Engineer: The surface this nanobody covers is a patch of helices and loops, with exposed backbone beside aromatic and aliphatic side chains. It belongs to small ribosomal subunit protein bS18 from Katanobacteria.

The target sequence is: MAKKQKRKQPSQKTQNAALRTTCWFCDHDVTPDYKDPKTLGYFLTPRGRVLPRHITSVCASCQRGLAVQIKRARQLALIR

The starting nanobody is: EVQLVESGGGLVQAGGSLRLSCVASGITIKDDLMAWYRQPPGNERDWVATIFKSRTFYADSVKGRFTVSRDNAKNTLYLQMNSLEPEDTATYYCWDQLNRIWGQGTLVTVSS

This is the structural model for those sequences.
């Protein structure tokens, strides 16, 4: 039976964790998906550009996935 | 049916103030990403301000002079515009990000 290390170090990363909990994808337990253009559209400007993270609070990981899935959706003509 | 209706535009002298309203119907705008855009005569529609939950964001050209806010009870988005300049002359539009819908616009004219 394995015992995990229970020693906790004080951490100064609380601010970053709080920012990630405001990420729409993390908050809804959803990943960006080109097959769901409605959700992708939530993060596009009226002209179709991807909204920056500082406005949407999407975390870096989800933002990278979002960009990839939007590009794929455009290639498949699922969004403009 | 989602509708956004802007009001509060008009003619104002430079240095003056106006408050624009955008009343939403068919949806509840609480916590939604909402924005103001403006279209100066002969130009494209430019971003002005965004509100998302309790956070607000502004274009550099209006920062410190404009304040976006909302009243959840009235389902209304506001843009308080202070220290207006002739360059602020434009038709102002309300935008709802989730539904991707525009209001019809309200004209603001700032005279020198």
């Amino acid at each position: 039976m394995a015992k995990k290390q229970k020693r906790k170090q004080p951490s100064q990363k609380t601010q970053n964790a709080a920012l990630r909990t405001t990420c729409w994808f993390c908050d809804h337990d959803v990943t960006p998906d080109y097959k769901d253009p409605k959700t992708l559209g939530y993060f596009l400007t009226p002209r179709g550009r991807v909204l920056p993270r500082h406005i949407t609070s999407v975390c870096a990981s989800c933002q990278r996935g979002l960009a990839v899935q939007i590009k794929r959706a455009r290639q498949l003509a699922l969004i403009r | 049916e989602v509708q956004l209706v802007e009001s509060g535009g008009g003619l104002v002298q430079a240095g003056g103030s106006l408050r624009l309203s955008c009343v939403a119907s068919g949806i509840t705008i609480k916590d939604d990403l909402m924005a103001w855009y403006r279209q100066p005569p002969g130009n494209e529609r430019d971003w002005v301000a965004t509100i998302f939950k309790s956070r607000t964001f502004y274009a550099d050209s209006v920062k410190g002079r404009f304040t976006v806010s909302r009243d959840n009870a009235k389902n209304t988005l506001y843009l308080q515009m202070n220290s207006l300049e002739p360059e602020d002359t434009a038709t102002y539009y309300c935008w709802d990000q989730l539904n991707r819908i525009w209001g019809q616009g309200t004209l603001v004219t700032v005279s020198s």

Analyst: Every structure and binding outcome here is a computed prediction, with no experiment behind it. Numbering runs sequentially along each chain and follows no antibody scheme.

Engineer: Trial 1 changes the binder with K53->R in CDR2 and Q97->N in CDR3. What happens?

Analyst: The pair is predicted to strengthen binding and becomes the current lead. K53 only grazes target T22, whereas R53 hydrogen-bonds to its backbone. The shorter N97 keeps glutamine's bonds to the backbone of target Y42 and L44, but gives up the G41 bond and the packing against Y42 and L51.

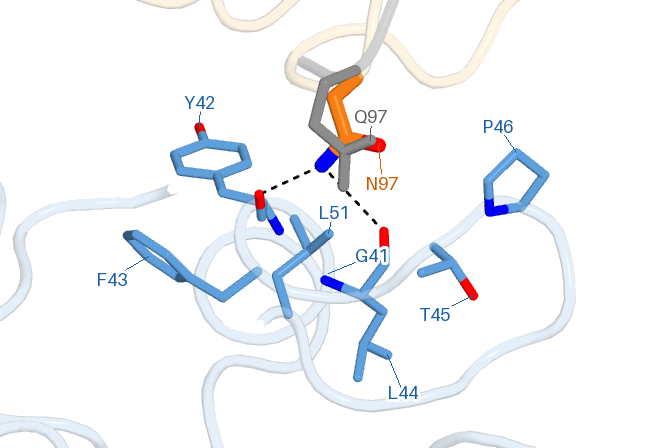
Q97->N beside target Y42 and L44, with the old side chain gray, the new one orange and target residues blue. Dashes in these pictures mark polar contacts in a single prediction; only those that persist from model to model count as bonds in the text.

Engineer: Building on that, what about R55->S and N97->F in trial 2?

Analyst: They are expected to reduce affinity sharply. In the current lead, CDR2's R55 hydrogen-bonds to target S57 and the backbone of H54 and I55. The variant cannot be placed reliably, but serine probably falls short, and phenylalanine's ring cannot replace N97's hydrogen bonds.

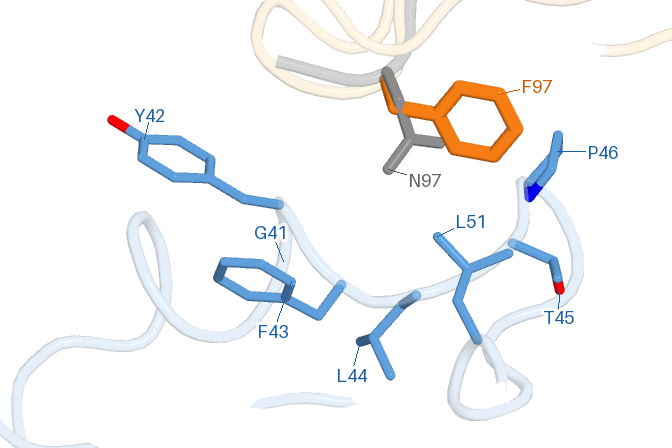
N97->F overlaid on the earlier pose, near target Y42 and L44.

Engineer: Trial 3 combines K30->E in CDR1 with L98->F in CDR3.

Analyst: This design is far more likely to bind, by the model, and becomes the current lead. L98 rests against target Y42, while F98 reaches both Y42 and F43, plausibly because a broad ring suits that aromatic pair. Binder L33 also gains packing against target L51. Neither residue at position 30 makes a lasting contact.

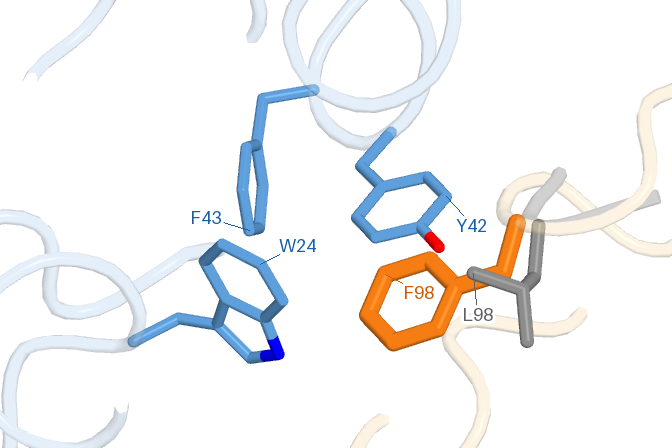
L98->F with target W24, Y42 and F43.

Engineer: How do L33->F and R55->K fare in trial 4?

Analyst: Binding is predicted to weaken greatly. In CDR1, F33 adds target F43, I55 and T56 to leucine's L51 contact. K55 keeps the bond to target S57 but loses the H54 backbone. The ring may crowd the interface, or arginine's branched tip may be missed; extra contacts do not guarantee improvement.

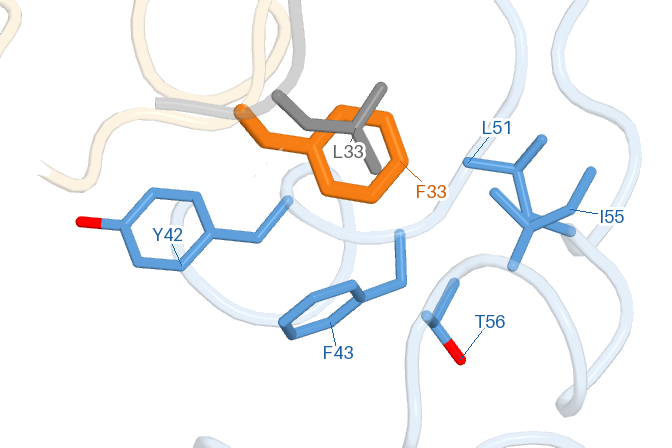
L33->F among target F43, L51, I55 and T56.

Engineer: Trial 5 tries R55->Y with R100->E.

Analyst: By the model, binding is much less likely, and no dependable pose emerges. CDR3's R100 ordinarily lies against target G41 and bonds to the backbone of G41, L44 and T45. Glutamate cannot donate hydrogen bonds to backbone carbonyls, and tyrosine probably cannot reproduce R55's bonds.

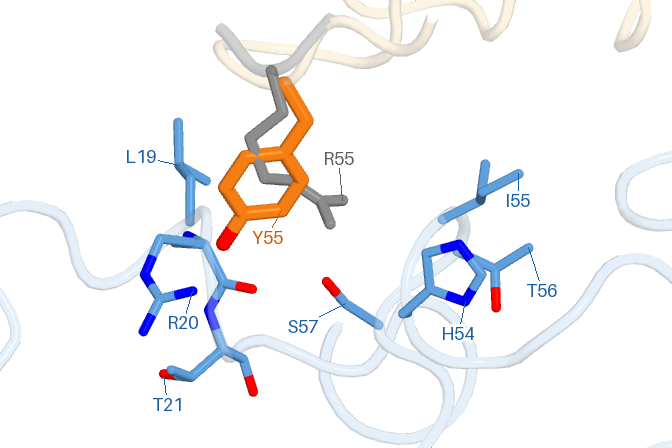
R55->Y overlaid on the earlier pose, near target H54 and S57.

Engineer: And N97->F with R100->W, in trial 6?

Analyst: Expected affinity falls steeply. Both original side chains hydrogen-bond to the target backbone around L44. The new arrangement is uncertain, but bulky aromatics seem poor partners for this polar edge.

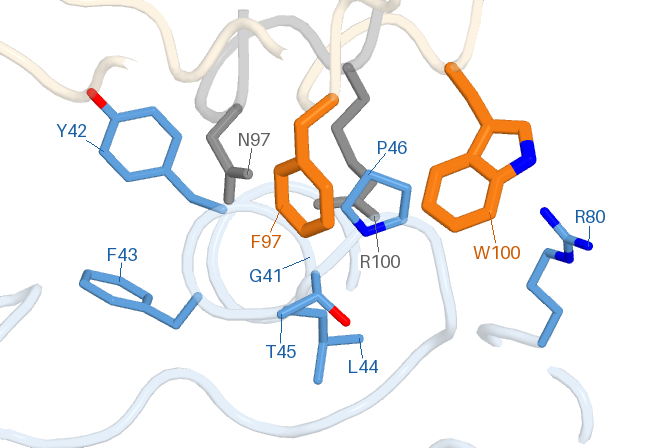
N97->F and R100->W along target G41 through P46.

Engineer: Trial 7 pairs F52->L with N97->R.

Analyst: That is predicted to weaken binding severely, leaving the new contacts unresolved. F52 in CDR2 sits against target F43 and T56, which leucine may cover less well. Arginine can donate hydrogen bonds, but may be too long for N97's place.

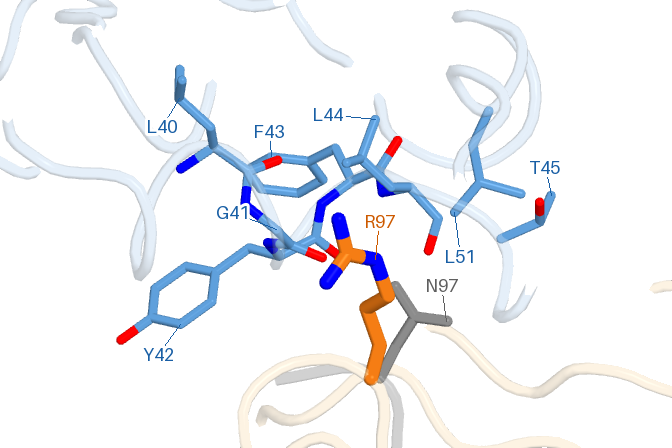
N97->R overlaid on the earlier pose, near target Y42 and L44.

Engineer: What comes of W95->L and N97->L in trial 8?

Analyst: The model makes this variant far less likely to bind and gives it no settled position. W95 in CDR3 meets target P46, a typically favorable pairing of aromatic ring and proline. Leucine offers neither that flat face nor N97's amide.

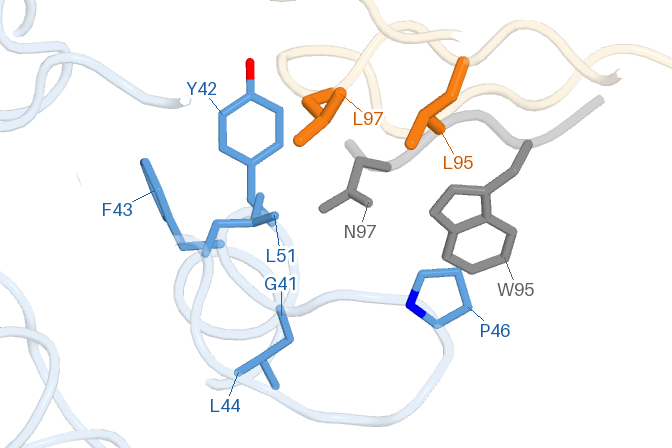
W95->L and N97->L near target L44 and P46.

Engineer: Trial 9 brings R55->H and R100->V.

Analyst: A large loss of affinity is expected. Both arginines reach target backbone, at H54 and around G41 respectively. Without a trustworthy pose, I can only infer that histidine lacks the reach and valine the hydrogen-bond donors.

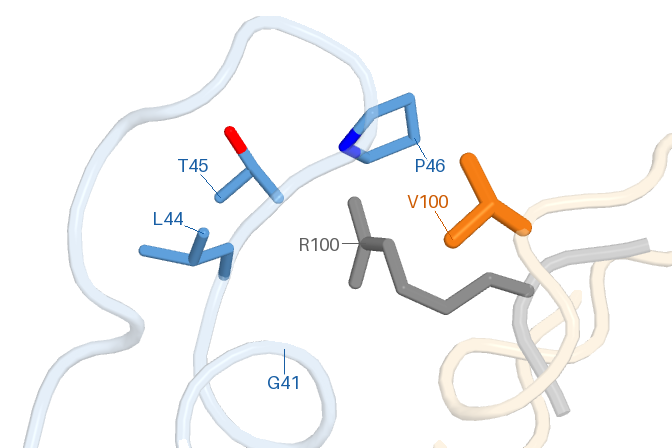
R100->V beside target G41, L44 and T45.

Engineer: What do R53->M and W95->A do in trial 10?

Analyst: They are predicted to weaken binding greatly, with no clear docking arrangement. Methionine cannot make R53's side-chain bond to target T22, and alanine removes the ring that covers target P46. Their separate costs are unknown.

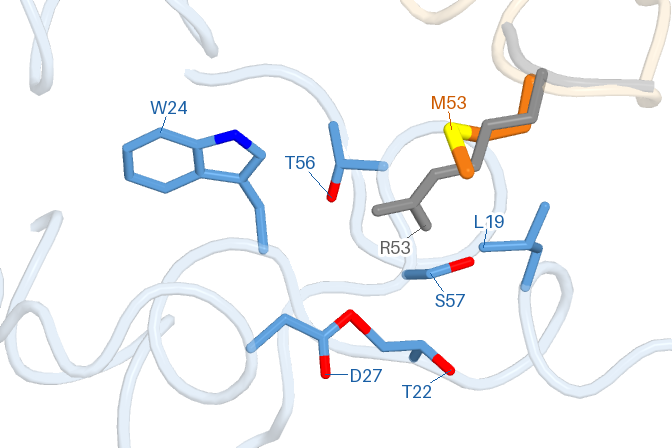
R53->M overlaid on the earlier pose, near target T22 and W24.

Engineer: Trial 11 makes two CDR2 substitutions, F52->D and F57->T.

Analyst: Binding becomes far less likely, by the model. F52 covers target F43 and T56, while F57 lies against target H54 and I55. Small polar replacements presumably forfeit that hydrophobic packing, though their placement is uncertain.

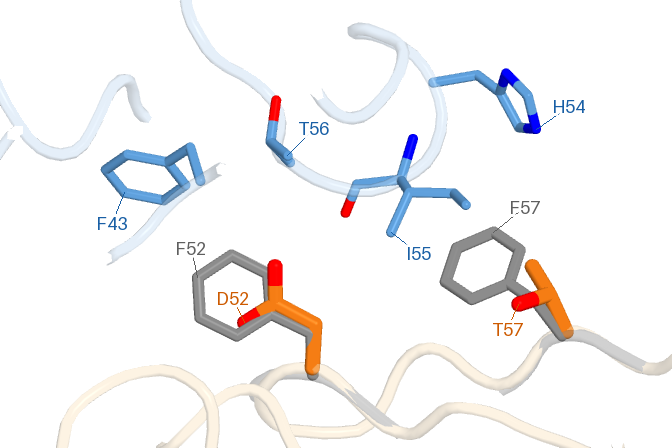
F52->D and F57->T overlaid on the earlier pose, near target F43, H54, I55 and T56.

Engineer: And trial 12, with R53->F and R100->Y?

Analyst: These are expected to reduce affinity substantially, and no convincing complex results. The arginines bond to target backbone at T22 and around G41. Phenylalanine's ring has no donor, and tyrosine's hydroxyl is probably a poor substitute for a guanidinium group.

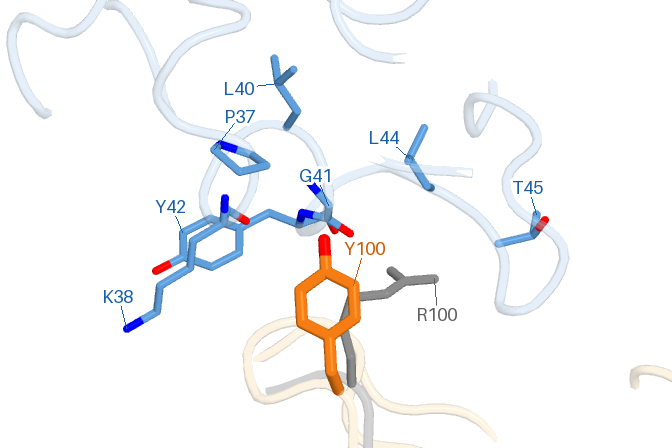
R100->Y overlaid on the earlier pose, near target G41, L44 and T45.

Engineer: Trial 13 puts R55->K alongside R100->Y.

Analyst: Predicted binding is much weaker, with the geometry unresolved. Lysine preserves R55's charge, but missed the target H54 backbone in trial 4, and here R100's backbone bonds are at risk too.

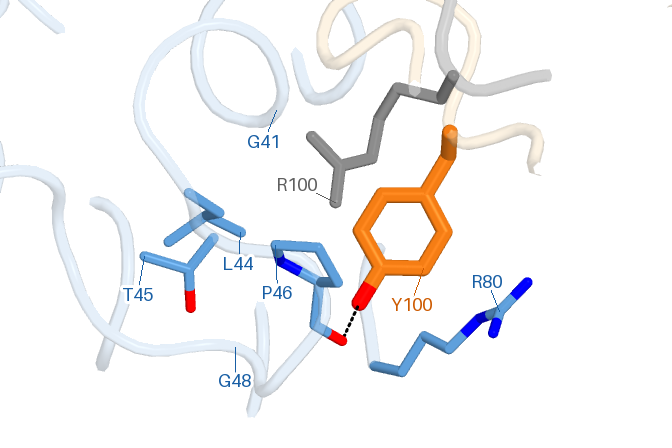
R100->Y beside target G41, T45 and P46.

Engineer: What about W95->V and N97->W in trial 14?

Analyst: This design is much less likely to bind, by the model, and cannot be positioned with confidence. Valine may leave target P46 poorly covered, while tryptophan may crowd the target backbone where N97 bonds.

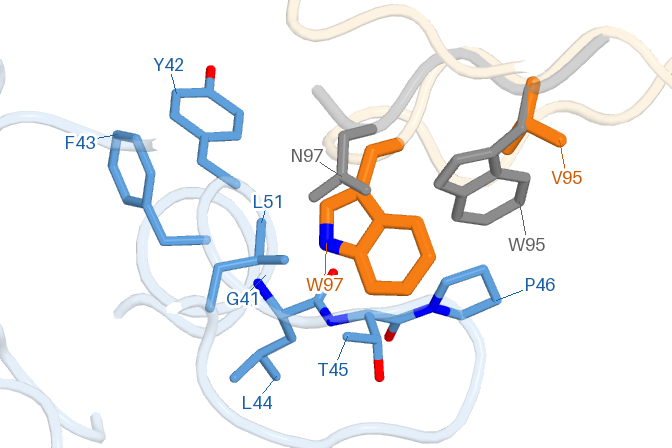
W95->V and N97->W overlaid on the earlier pose, near target Y42, L44 and P46.

Engineer: Trial 15 uses F52->Y and R100->S.

Analyst: Affinity is expected to drop sharply, and the new contacts are unclear. Serine seems too short to span target G41, L44 and T45 as R100 does. Tyrosine only adds a hydroxyl to the ring facing target F43, but whether that alone is tolerated remains open.

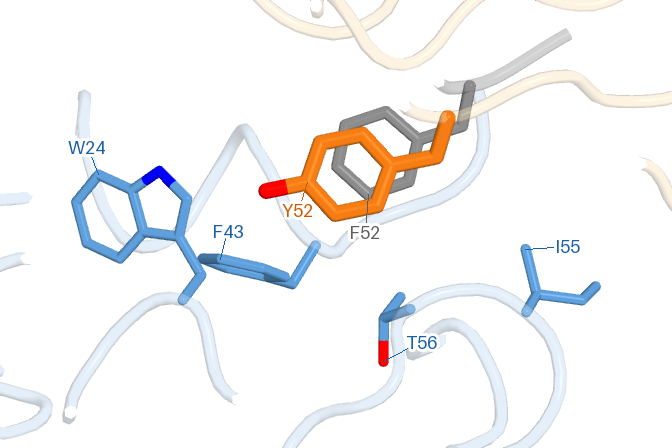
F52->Y with target W24, F43, I55 and T56.

Engineer: How does trial 16 go, with E30->K and R53->K?

Analyst: Predicted binding is essentially unchanged, so the current lead stays. Position 30 still has no stable contact, and K53 merely brushes target T22 where arginine bonds. Since both substitutions restore starting residues, N97 and F98 appear to account for the earlier gains.

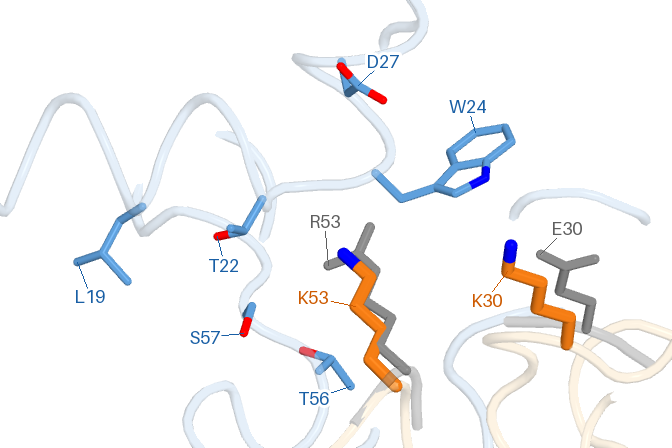
E30->K and R53->K, shown with target T22, W24 and D27.

Engineer: Trial 17 introduces T50->S and N97->S.

Analyst: Together they are predicted to weaken binding greatly, with no reliable pose. T50 in CDR2 hardly meets target I55, so serine at 97 may be failing to reach target Y42 and L44. A structural role for T50 is also possible.

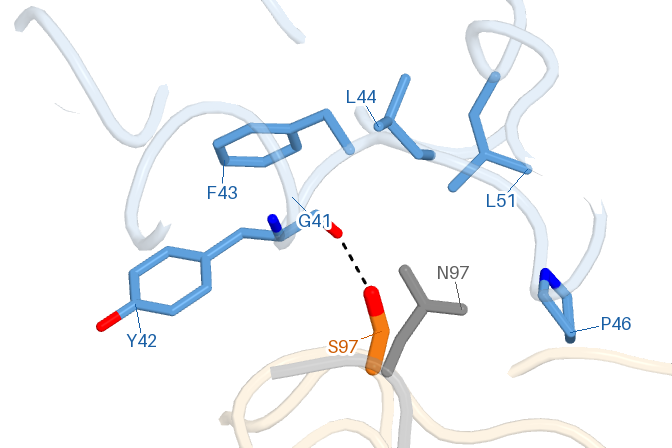
N97->S near target Y42, L44 and L51.

Engineer: What follows from R53->K and F98->Q in trial 18?

Analyst: Expected affinity is far lower. K53 loses target T22, Q98 keeps target Y42 but loses F43, and binder L33 comes away from target L51. Because K53 is tolerated in trial 16, the missing ring at 98 is the likelier cause.

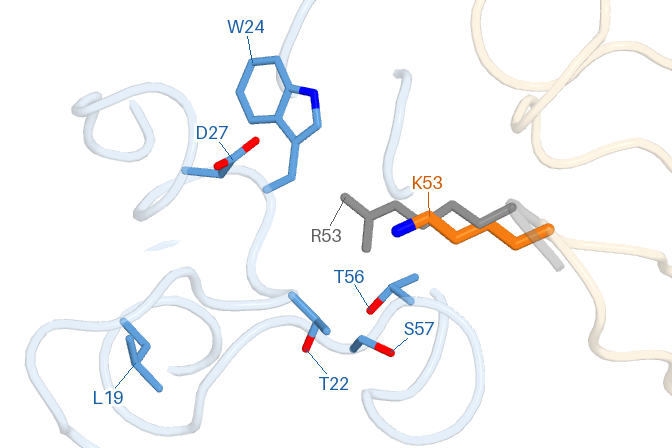
R53->K with target T22, W24 and D27.

Engineer: Trial 19 combines F52->E and F57->L.

Analyst: By the model, this variant is far less likely to bind, and its placement is doubtful. Glutamate would bring charge against target F43, and leucine may not match F57's coverage of target H54 and I55.

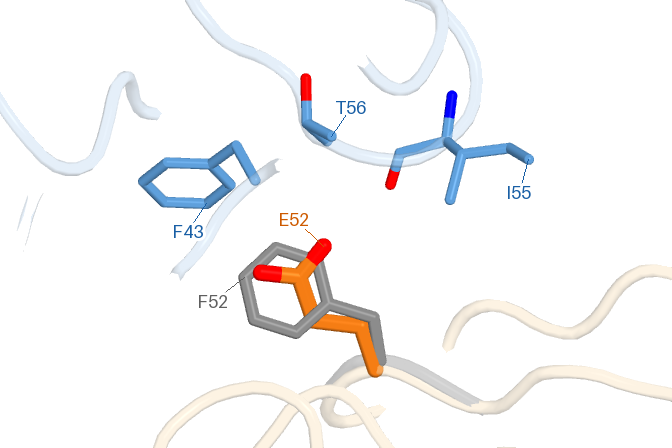
F52->E overlaid on the earlier pose, near target F43, I55 and T56.

Engineer: Which design comes out best overall?

Analyst: The one from trial 3, carrying K30->E, K53->R, Q97->N and L98->F. It is predicted to bind much more strongly than the start, with moderate confidence in the modelled interface.

Its sequence is: EVQLVESGGGLVQAGGSLRLSCVASGITIEDDLMAWYRQPPGNERDWVATIFRSRTFYADSVKGRFTVSRDNAKNTLYLQMNSLEPEDTATYYCWDNFNRIWGQGTLVTVSS

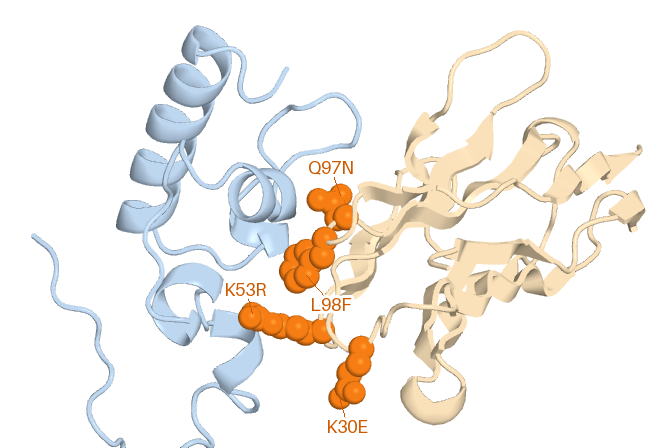
The final complex, with the target pale blue, the binder pale orange and side chains that differ from the start as orange spheres.

Engineer: So what does this target want from a binder?

Analyst: The predictions favor hydrogen bonds to exposed backbone, surrounded by aromatic packing. The best-supported choices are a compact amide at binder 97, facing the backbone of target Y42 and L44, and phenylalanine at 98, against target Y42 and F43. They also favor keeping binder R55 for target H54 and S57, and binder R100 for target G41, L44 and T45.

Binder F52 and F57 cover target F43 and H54 through T56, while binder W95 joins framework Y37 and W102 around target P46. Binder positions 30 and 53 both accept lysine.

The predictions discourage shrinking those rings or making them polar, replacing R55 or R100, and putting either bulky residues or serine at 97. Since the substitutions come in pairs, each individual preference remains an inference.